# Side-chain replacements in a minibinder against dihydroneopterin aldolase

The surface that this binder covers on dihydroneopterin aldolase from Pseudomonadota is mostly loop, with contributions from a strand and a helix. The binder is a helical protein of 87 residues.

Target sequence: MPQTAKIILTDLALPARIGTYGPGDTVPEAHLLDLTLWTDPALVLVAGDGMAHVFDYDPLVAEIDRLARDGHYATQEWLMTRIARACAAHAPIRMLDMTLRKHPVRAGSGALGVSLHLDAQALAGLR

Starting binder sequence: GKKIKLTEEDYKELDKMFDKIAEKIKELGVDSKLENKLAIAQIAYINIEKVEEFKEEVKEVKDKDLRKELENYLDKIIEKLKEREKQ

Predicted starting complex, target first:
């Protein structure tokens, strides 16, 4: 059985402006990102200590923050697409799973999200 | 009924004004409460109450010149929304 490794980012609140809401609509107060990135097991079960042995995810997180702040999005899906392309730019990332959800969807309650899984072929196709 | 009616041009104009506010707020660095109120206001400004809530948060901005500039933008936005509510 091949070994697997992944980097997990959960419940990241994005400072994103997404959609337009009218009278009587419940206005979301948060947009939350969950991101799972499959990578080479050698980048988690490492041969030594130090940054040279791991995937440095800090630049990716910084780019996600930049994309979130980059204007008023009409849809969650467009921001998700931009984030997926940002992930695809990093060769060590083999596959991804991403959920972007808004909360609340009723008065004080519920979350509604869109989820995306890209296998290795699909992710390579974004490059 | 009691809805604000905005033309497509009104939406573009107001959205552009909020984008300028967003640019100026970046000058303060990261302020998650202020950014959250901005986001709510920009996505739901047809509900004037959301814009007023953001304006209340702007009053806490310590930079006096930036605070005044932000309040001026928000006053113009609120004035336009109230004008459209009368129609």
């Amino acid at each position: 059985m091949p070994q697997t490794a992944k980097i997990i980012l959960t419940d990241l609140a994005l400072p994103a402006r997404i959609g337009t809401y009218g009278p009587g609509d419940t206005v979301p107060e948060a947009h939350l990102l969950d991101l799972t990135l499959w990578t080479d097991p050698a980048l988690v079960l490492v041969a030594g200590d130090g940054m040279a042995h791991v995937f440095d995810y800090d630049p990716l997180v910084a780019e996600i923050d930049r994309l979130a702040r980059d204007g008023h999005y009409a849809t969650q899906e467009w921001l998700m697409t931009r984030i997926a392309r940002a992930c695809a730019a990093h060769a060590p990332i083999r596959m991804l799973d991403m959920t972007l959800r808004k909360h609340p969807v009723r008065a004080g309650s519920g979350a509604l999200g869109v989820s995306l899984h890209l296998d290795a072929q699909a992710l390579a196709g974004l490059r | 009924g009691k809805k604000i009616k905005l033309t497509e041009e009104d939406y573009k104009e107001l959205d552009k004004m909020f984008d300028k506010i967003a640019e100026k707020i970046k000058e303060l660095g990261v302020d998650s409460k202020l950014e959250n109120k901005l986001a709510i206001a920009q996505i739901a400004y047809i509900n004037i109450e959301k814009v007023e809530e953001f304006k209340e948060e702007v009053k806490e901005v310590k930079d006096k010149d930036l605070r005044k500039e932000l309040e001026n933008y928000l006053d113009k936005i609120i004035e336009k929304l109230k004008e459209r509510e009368k129609q």

All structures and changes in binding described here are computed, and none is measured. Each candidate is made from, and compared with, the best design so far, called the baseline. Replacements are always in the binder.

## 1. I to Q at position 43

I43, in the binder's second helix, lies against target R17, G19, Y21 and H72, sharing a backbone hydrogen bond with Y21. The replacement is expected to strengthen the complex greatly and enters the baseline.

Q43 keeps that bond and adds hydrogen bonds to the target backbone at I18 and P28, while binder K26 reaches target R69. The amide probably satisfies backbone groups that a hydrocarbon cannot.

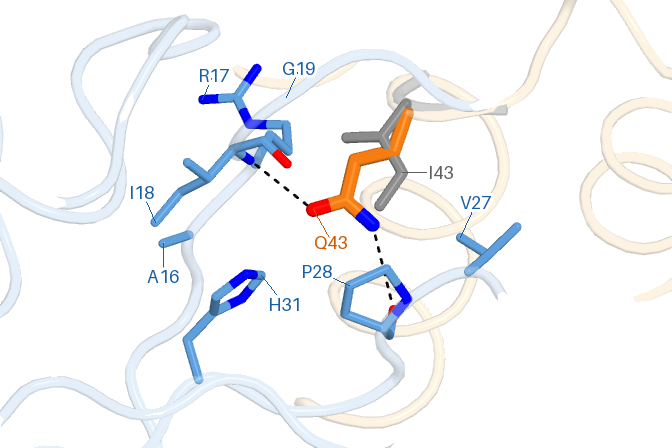
I to Q at position 43, with the old side chain gray, the new one orange and target residues, including I18, P28 and H31, blue. Dashes in these pictures mark polar contacts in a single prediction; the text counts only contacts that most of the models share.

## 2. A to F at position 44

A44, in a binder loop, touches target V27. The replacement is predicted to weaken binding severely and is dropped. No reliable bound arrangement emerges, perhaps because the ring has too little room.

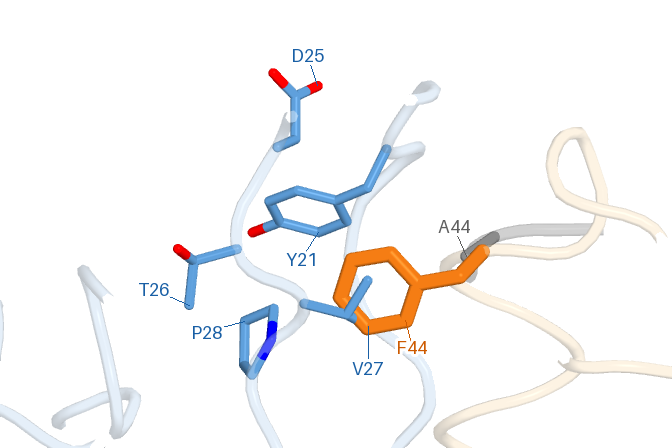
A to F at position 44, overlaid on the baseline pose beside target Y21 and V27.

## 3. Q to G at position 42

Binder Q42 hydrogen-bonds to target R17 and rests against it and H72. Following the replacement, the modelled complex is more stable, and G42 is carried forward.

Glycine only grazes those residues. Binder A44 gains contact with target Y21, while binder K26 loses its packing against target R69. Removing the side chain may let the neighboring binder loop settle better.

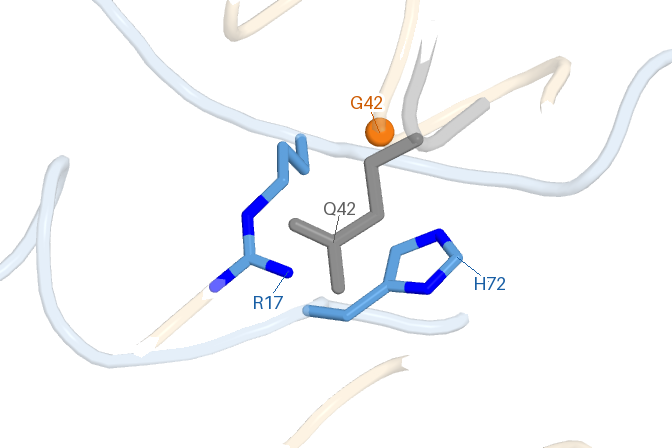
Q to G at position 42, beside target R17 and H72.

## 4. A to Q at position 22

A22, in the binder's first helix, has no persistent target contact. Predicted binding suffers badly with glutamine, so the baseline stands.

Q22 hydrogen-bonds to the backbone of target P15 and touches R69. Elsewhere, binder K3 and K5 displace N47 as contacts of target P23, and binder Y11 meets target T20. This suggests a shift in seating that costs more than the new bond provides.

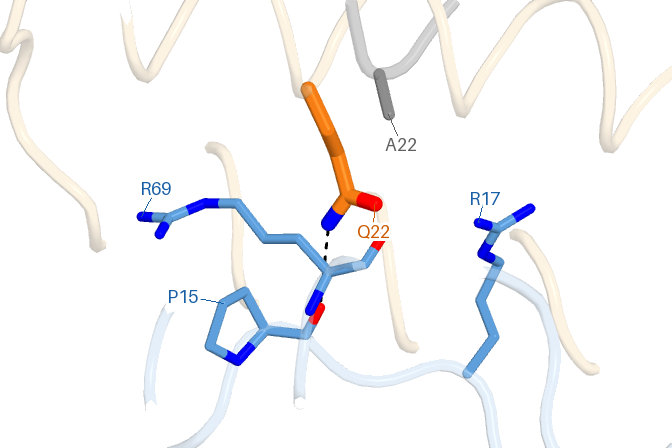
A to Q at position 22, near target P15, R17 and R69.

## 5. E to Q at position 35 and L to Q at position 38

Binder E35 touches target P15 and forms a salt bridge with R69, while binder L38 grazes target R17. With both replacements, predicted affinity stays about where it was, and neither is kept.

Q35 retains the proline contact but loses the salt bridge, and Q38 hydrogen-bonds to target R17. The loss and gain may offset each other.

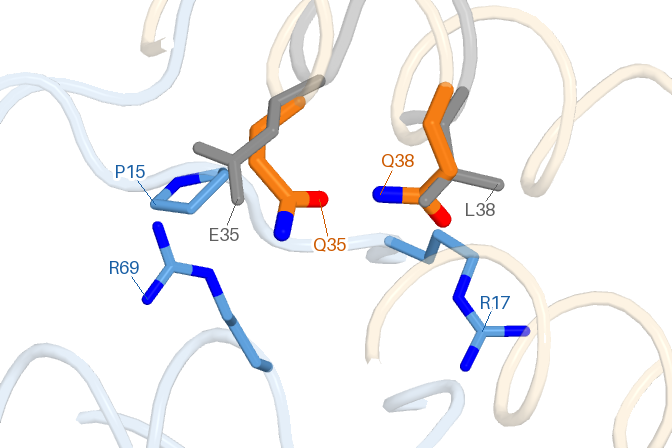
E to Q at position 35 and L to Q at position 38, with target P15, R17 and R69.

## 6. V to A at position 51

V51, in the binder's third helix, makes no lasting contact with the target. For this candidate, computed affinity falls steeply, and valine stays. The binder cannot be placed with confidence. Interface contacts do not explain this, though valine may support the binder's own fold.

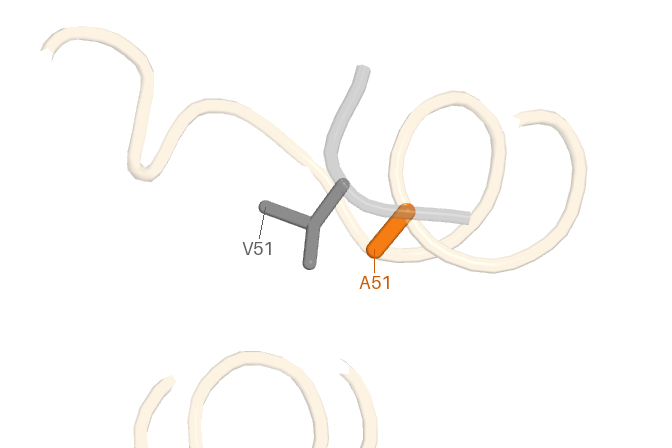
V to A at position 51, overlaid on the baseline pose, with no target residue close enough to draw.

## 7. Q to S at position 43

Binder Q43 contacts target R17, I18 and Y21, and its hydrogen bonds include those to target H31 and the I18 backbone. Serine is expected to weaken the complex and is not adopted. S43 keeps only the packing and backbone bond with target Y21, probably being too short to reach the other partners.

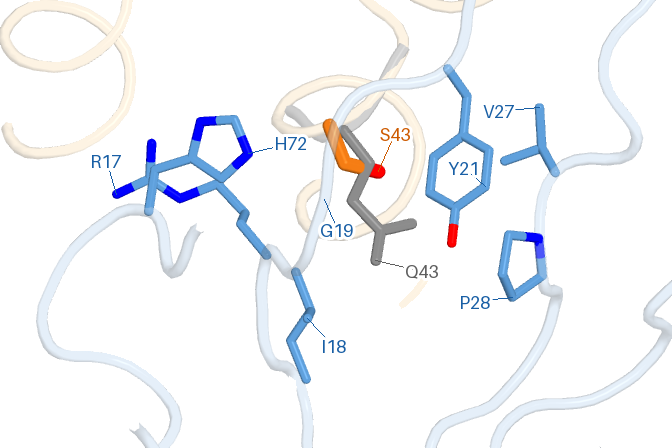
Q to S at position 43, among target R17, I18 and Y21.

## 8. G to T at position 42

Binder G42 only brushes target R17 and H72. Threonine is predicted to weaken binding sharply, so glycine remains. No dependable complex is obtained. Since the larger glutamine was accommodated, the difficulty may be threonine's branching next to the backbone, which suits helices poorly.

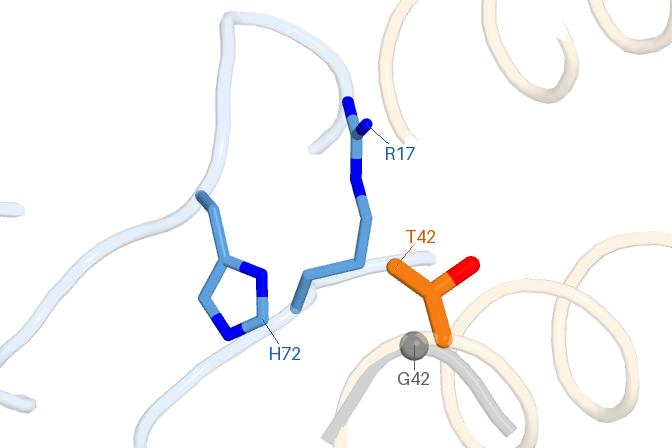
G to T at position 42, beside target R17 and H72.

## 9. F to Y at position 18

F18, in the binder's first helix, makes marginal contact with target R17. Following the replacement, the modelled complex is much less stable, and the baseline is retained.

Y18 leans on target R17, but binder A44 and N47 lose their respective contacts with target Y21 and P23. Accommodating the hydroxyl may unsettle the binder's packing.

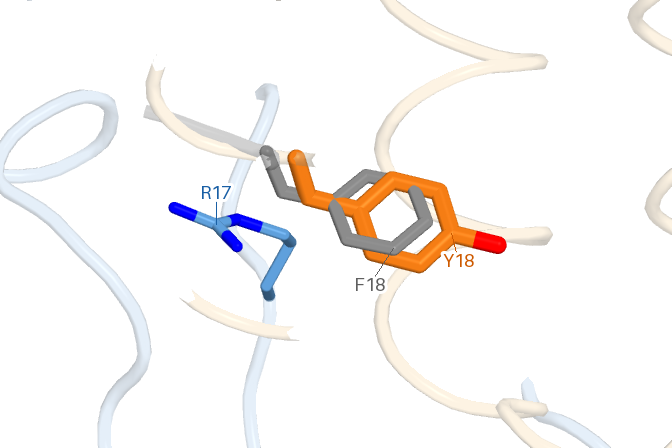
F to Y at position 18, beside target R17.

## 10. A to Y at position 39

A39, in the binder's second helix, scarcely reaches target A16 and R17. Predicted binding is essentially unaffected, and tyrosine is not kept.

Y39 covers target P15, A16 and R17, and binder I46 gains target T20. The cost of fitting a bulky ring may cancel the added contact.

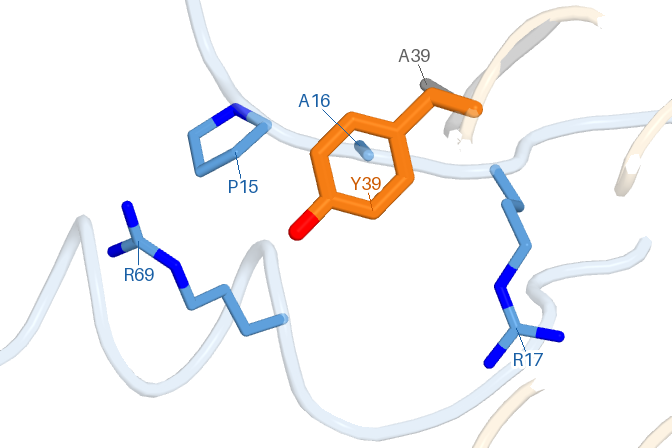
A to Y at position 39, with target P15, A16 and R17.

## 11. E to D at position 35 and L to M at position 38

Binder E35 pairs with target R69 and touches P15, while binder L38 skims target R17. With these replacements, expected affinity holds roughly steady, and the baseline is unchanged.

D35 preserves both interactions, and M38 lies against target P15 and R17. Gains there may be balanced by lost contacts with target G22 and P23.

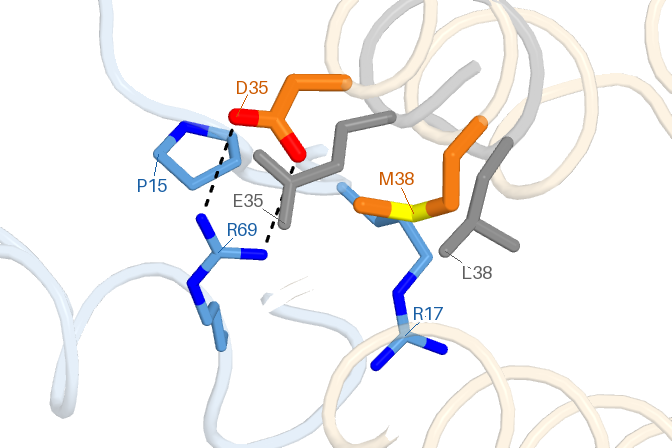
E to D at position 35 and L to M at position 38, with target P15, R17 and R69.

## 12. A to I at position 44

Binder A44 now sits against target Y21 and V27. For the isoleucine candidate, predicted affinity falls far below the baseline, and alanine stays. As with phenylalanine, the bound position is uncertain, suggesting that hydrophobicity cannot compensate for extra bulk.

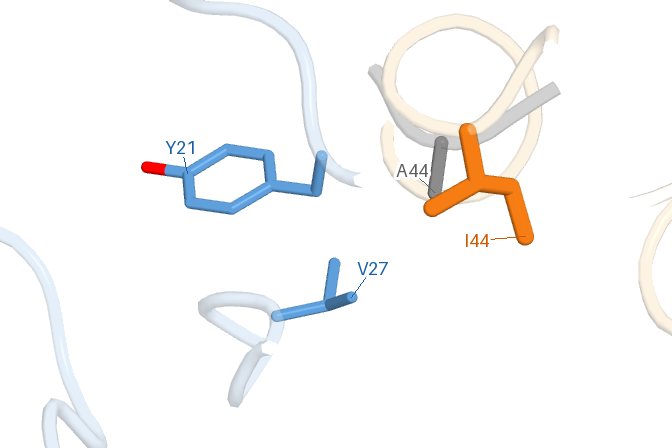
A to I at position 44, beside target Y21 and V27.

## 13. A to D at position 44

Binder A44 presents a methyl group to target Y21 and V27. Aspartate is expected to weaken the complex greatly and is discarded. No convincing placement results. A larger, charged group probably fits poorly against these largely nonpolar neighbors.

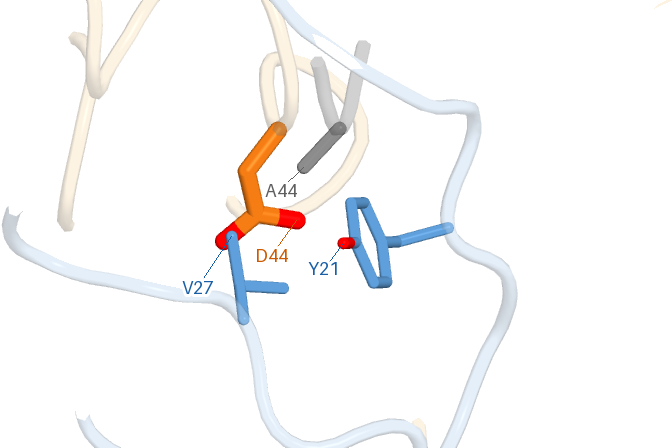
A to D at position 44, beside target Y21 and V27.

## 14. I to N at position 46

I46, in the binder loop, rests on target Y21 and G22. Asparagine is predicted to weaken binding by a wide margin, so isoleucine is retained.

N46 touches only target G22, and binder Q43, A44 and N47 each lose a contact, although the first helix gains some. The hydrophobic side chain probably helps seat this whole stretch.

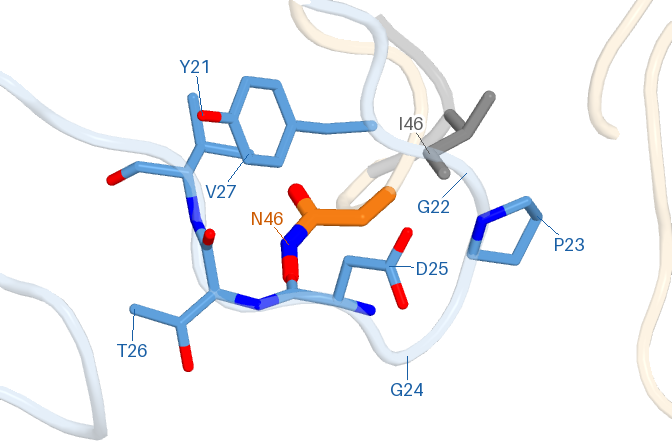
I to N at position 46, with the old binder overlaid on the new pose near target Y21, G22 and P23.

## 15. E to L at position 35 and Q to S at position 43

Binder E35 engages target P15 and R69, while binder Q43 touches target R17 and hydrogen-bonds to I18, Y21 and H31. Following both replacements, the computed complex is less stable, and neither is adopted.

L35 keeps only target P15, and S43 only target Y21. Serine alone was already unfavorable and may account for the decline, leaving leucine's contribution unclear.

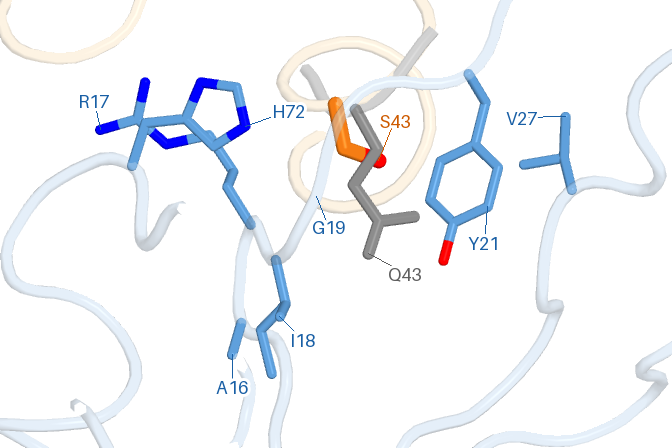
Q to S at position 43, among target R17, I18 and Y21.

## 16. A to Q at position 22 and K to V at position 26

Binder A22 has no consistent target partner, and K26, a helical turn away, just reaches target R69. Predicted binding improves, and both replacements join the baseline.

Q22 again bonds to the backbone of target P15, and both new side chains lie against target R69, without the contact shifts of candidate 4. Removing lysine's positive charge near the arginine may let glutamine fit. Valine was not tested alone, so glutamine's share is unknown.

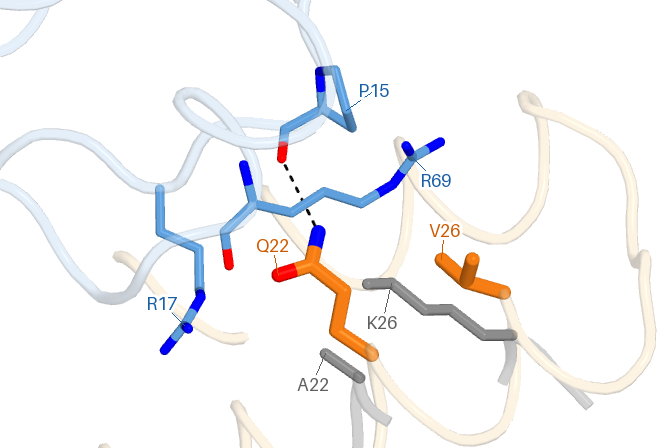
A to Q at position 22 and K to V at position 26, with target P15, R17 and R69.

## 17. I to V at position 40

Binder I40 lies against E29 in a target strand. With valine, predicted affinity stays about level, and isoleucine remains. V40 touches target V27 and E29, while binder N36 loses its hydrogen bond to the target E29 backbone, possibly an even trade.

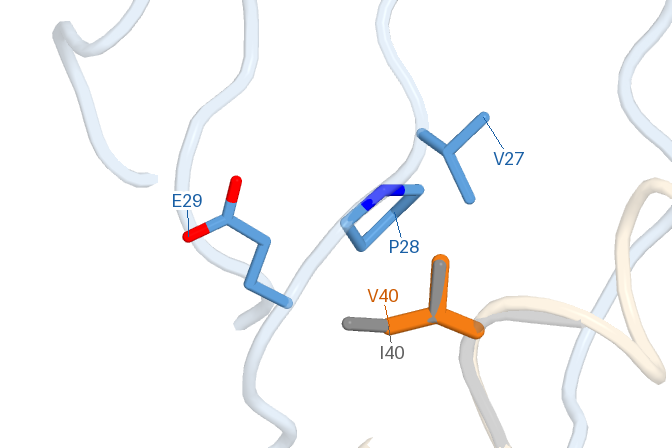
I to V at position 40, beside target V27, P28 and E29.

## 18. A to L at position 39

Binder A39 makes only glancing contact with target A16 and R17. For the leucine candidate, computed affinity rises, and L39 is kept.

L39 covers target P15, A16 and R17, and binder I40 gains target V27. Binder E35 leaves target P15, and binder N36 loses its bond to target E29. Tyrosine reached the same residues without benefit, so leucine's smaller, more flexible shape probably matters.

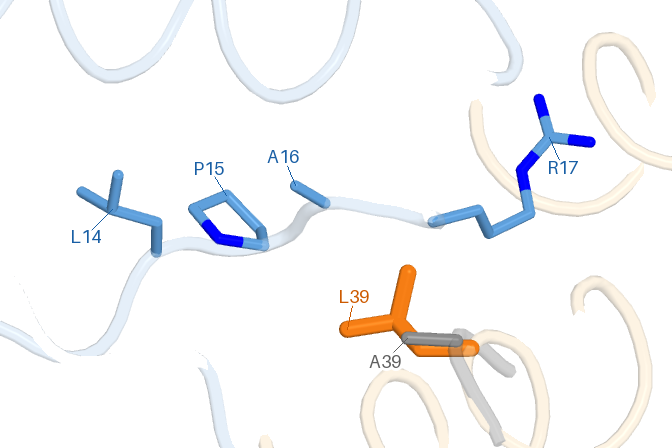
A to L at position 39, with target L14, P15, A16 and R17.

## The resulting design and the target's preferences

Candidate 18 is the best overall and is predicted to bind far better than the starting binder. It carries Q22, V26, L39, G42 and Q43.

Final binder sequence: GKKIKLTEEDYKELDKMFDKIQEKIVELGVDSKLENKLLIAGQAYINIEKVEEFKEEVKEVKDKDLRKELENYLDKIIEKLKEREKQ

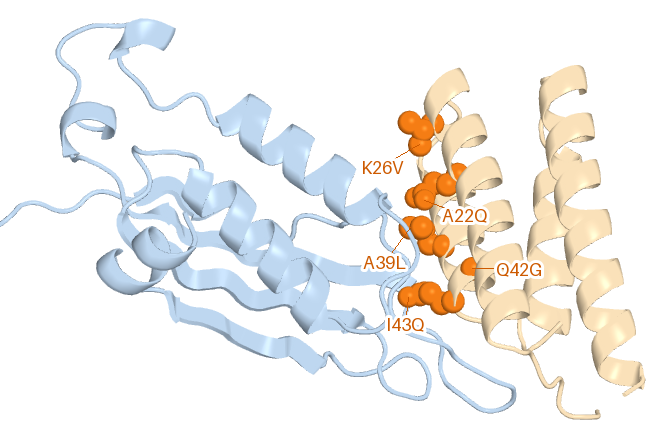
The final complex, with the target pale blue, the binder pale orange and side chains that differ from the start as orange spheres.

The predictions favor a binder that follows the target loop from P15 to P28 closely. Glutamine at binder position 43 gives the largest predicted gain, hydrogen-bonding to that loop's backbone and to target H31. Around it, the preferred binder residues are leucine at 39, glycine at 42, a small alanine at 44 and a hydrophobic isoleucine at 46.

Near target R69, binder Q22 is favored when accompanied by V26. Binder E35 forms a salt bridge there, though one double replacement loses it without predicted cost. Binder D15 and D19 pair with target R17 in the final model but were never varied.

The predictions argue against bulk or negative charge at binder position 44, threonine at 42, serine at 43 and asparagine at 46. They also favor keeping binder F18 and V51, despite how little either touches the target.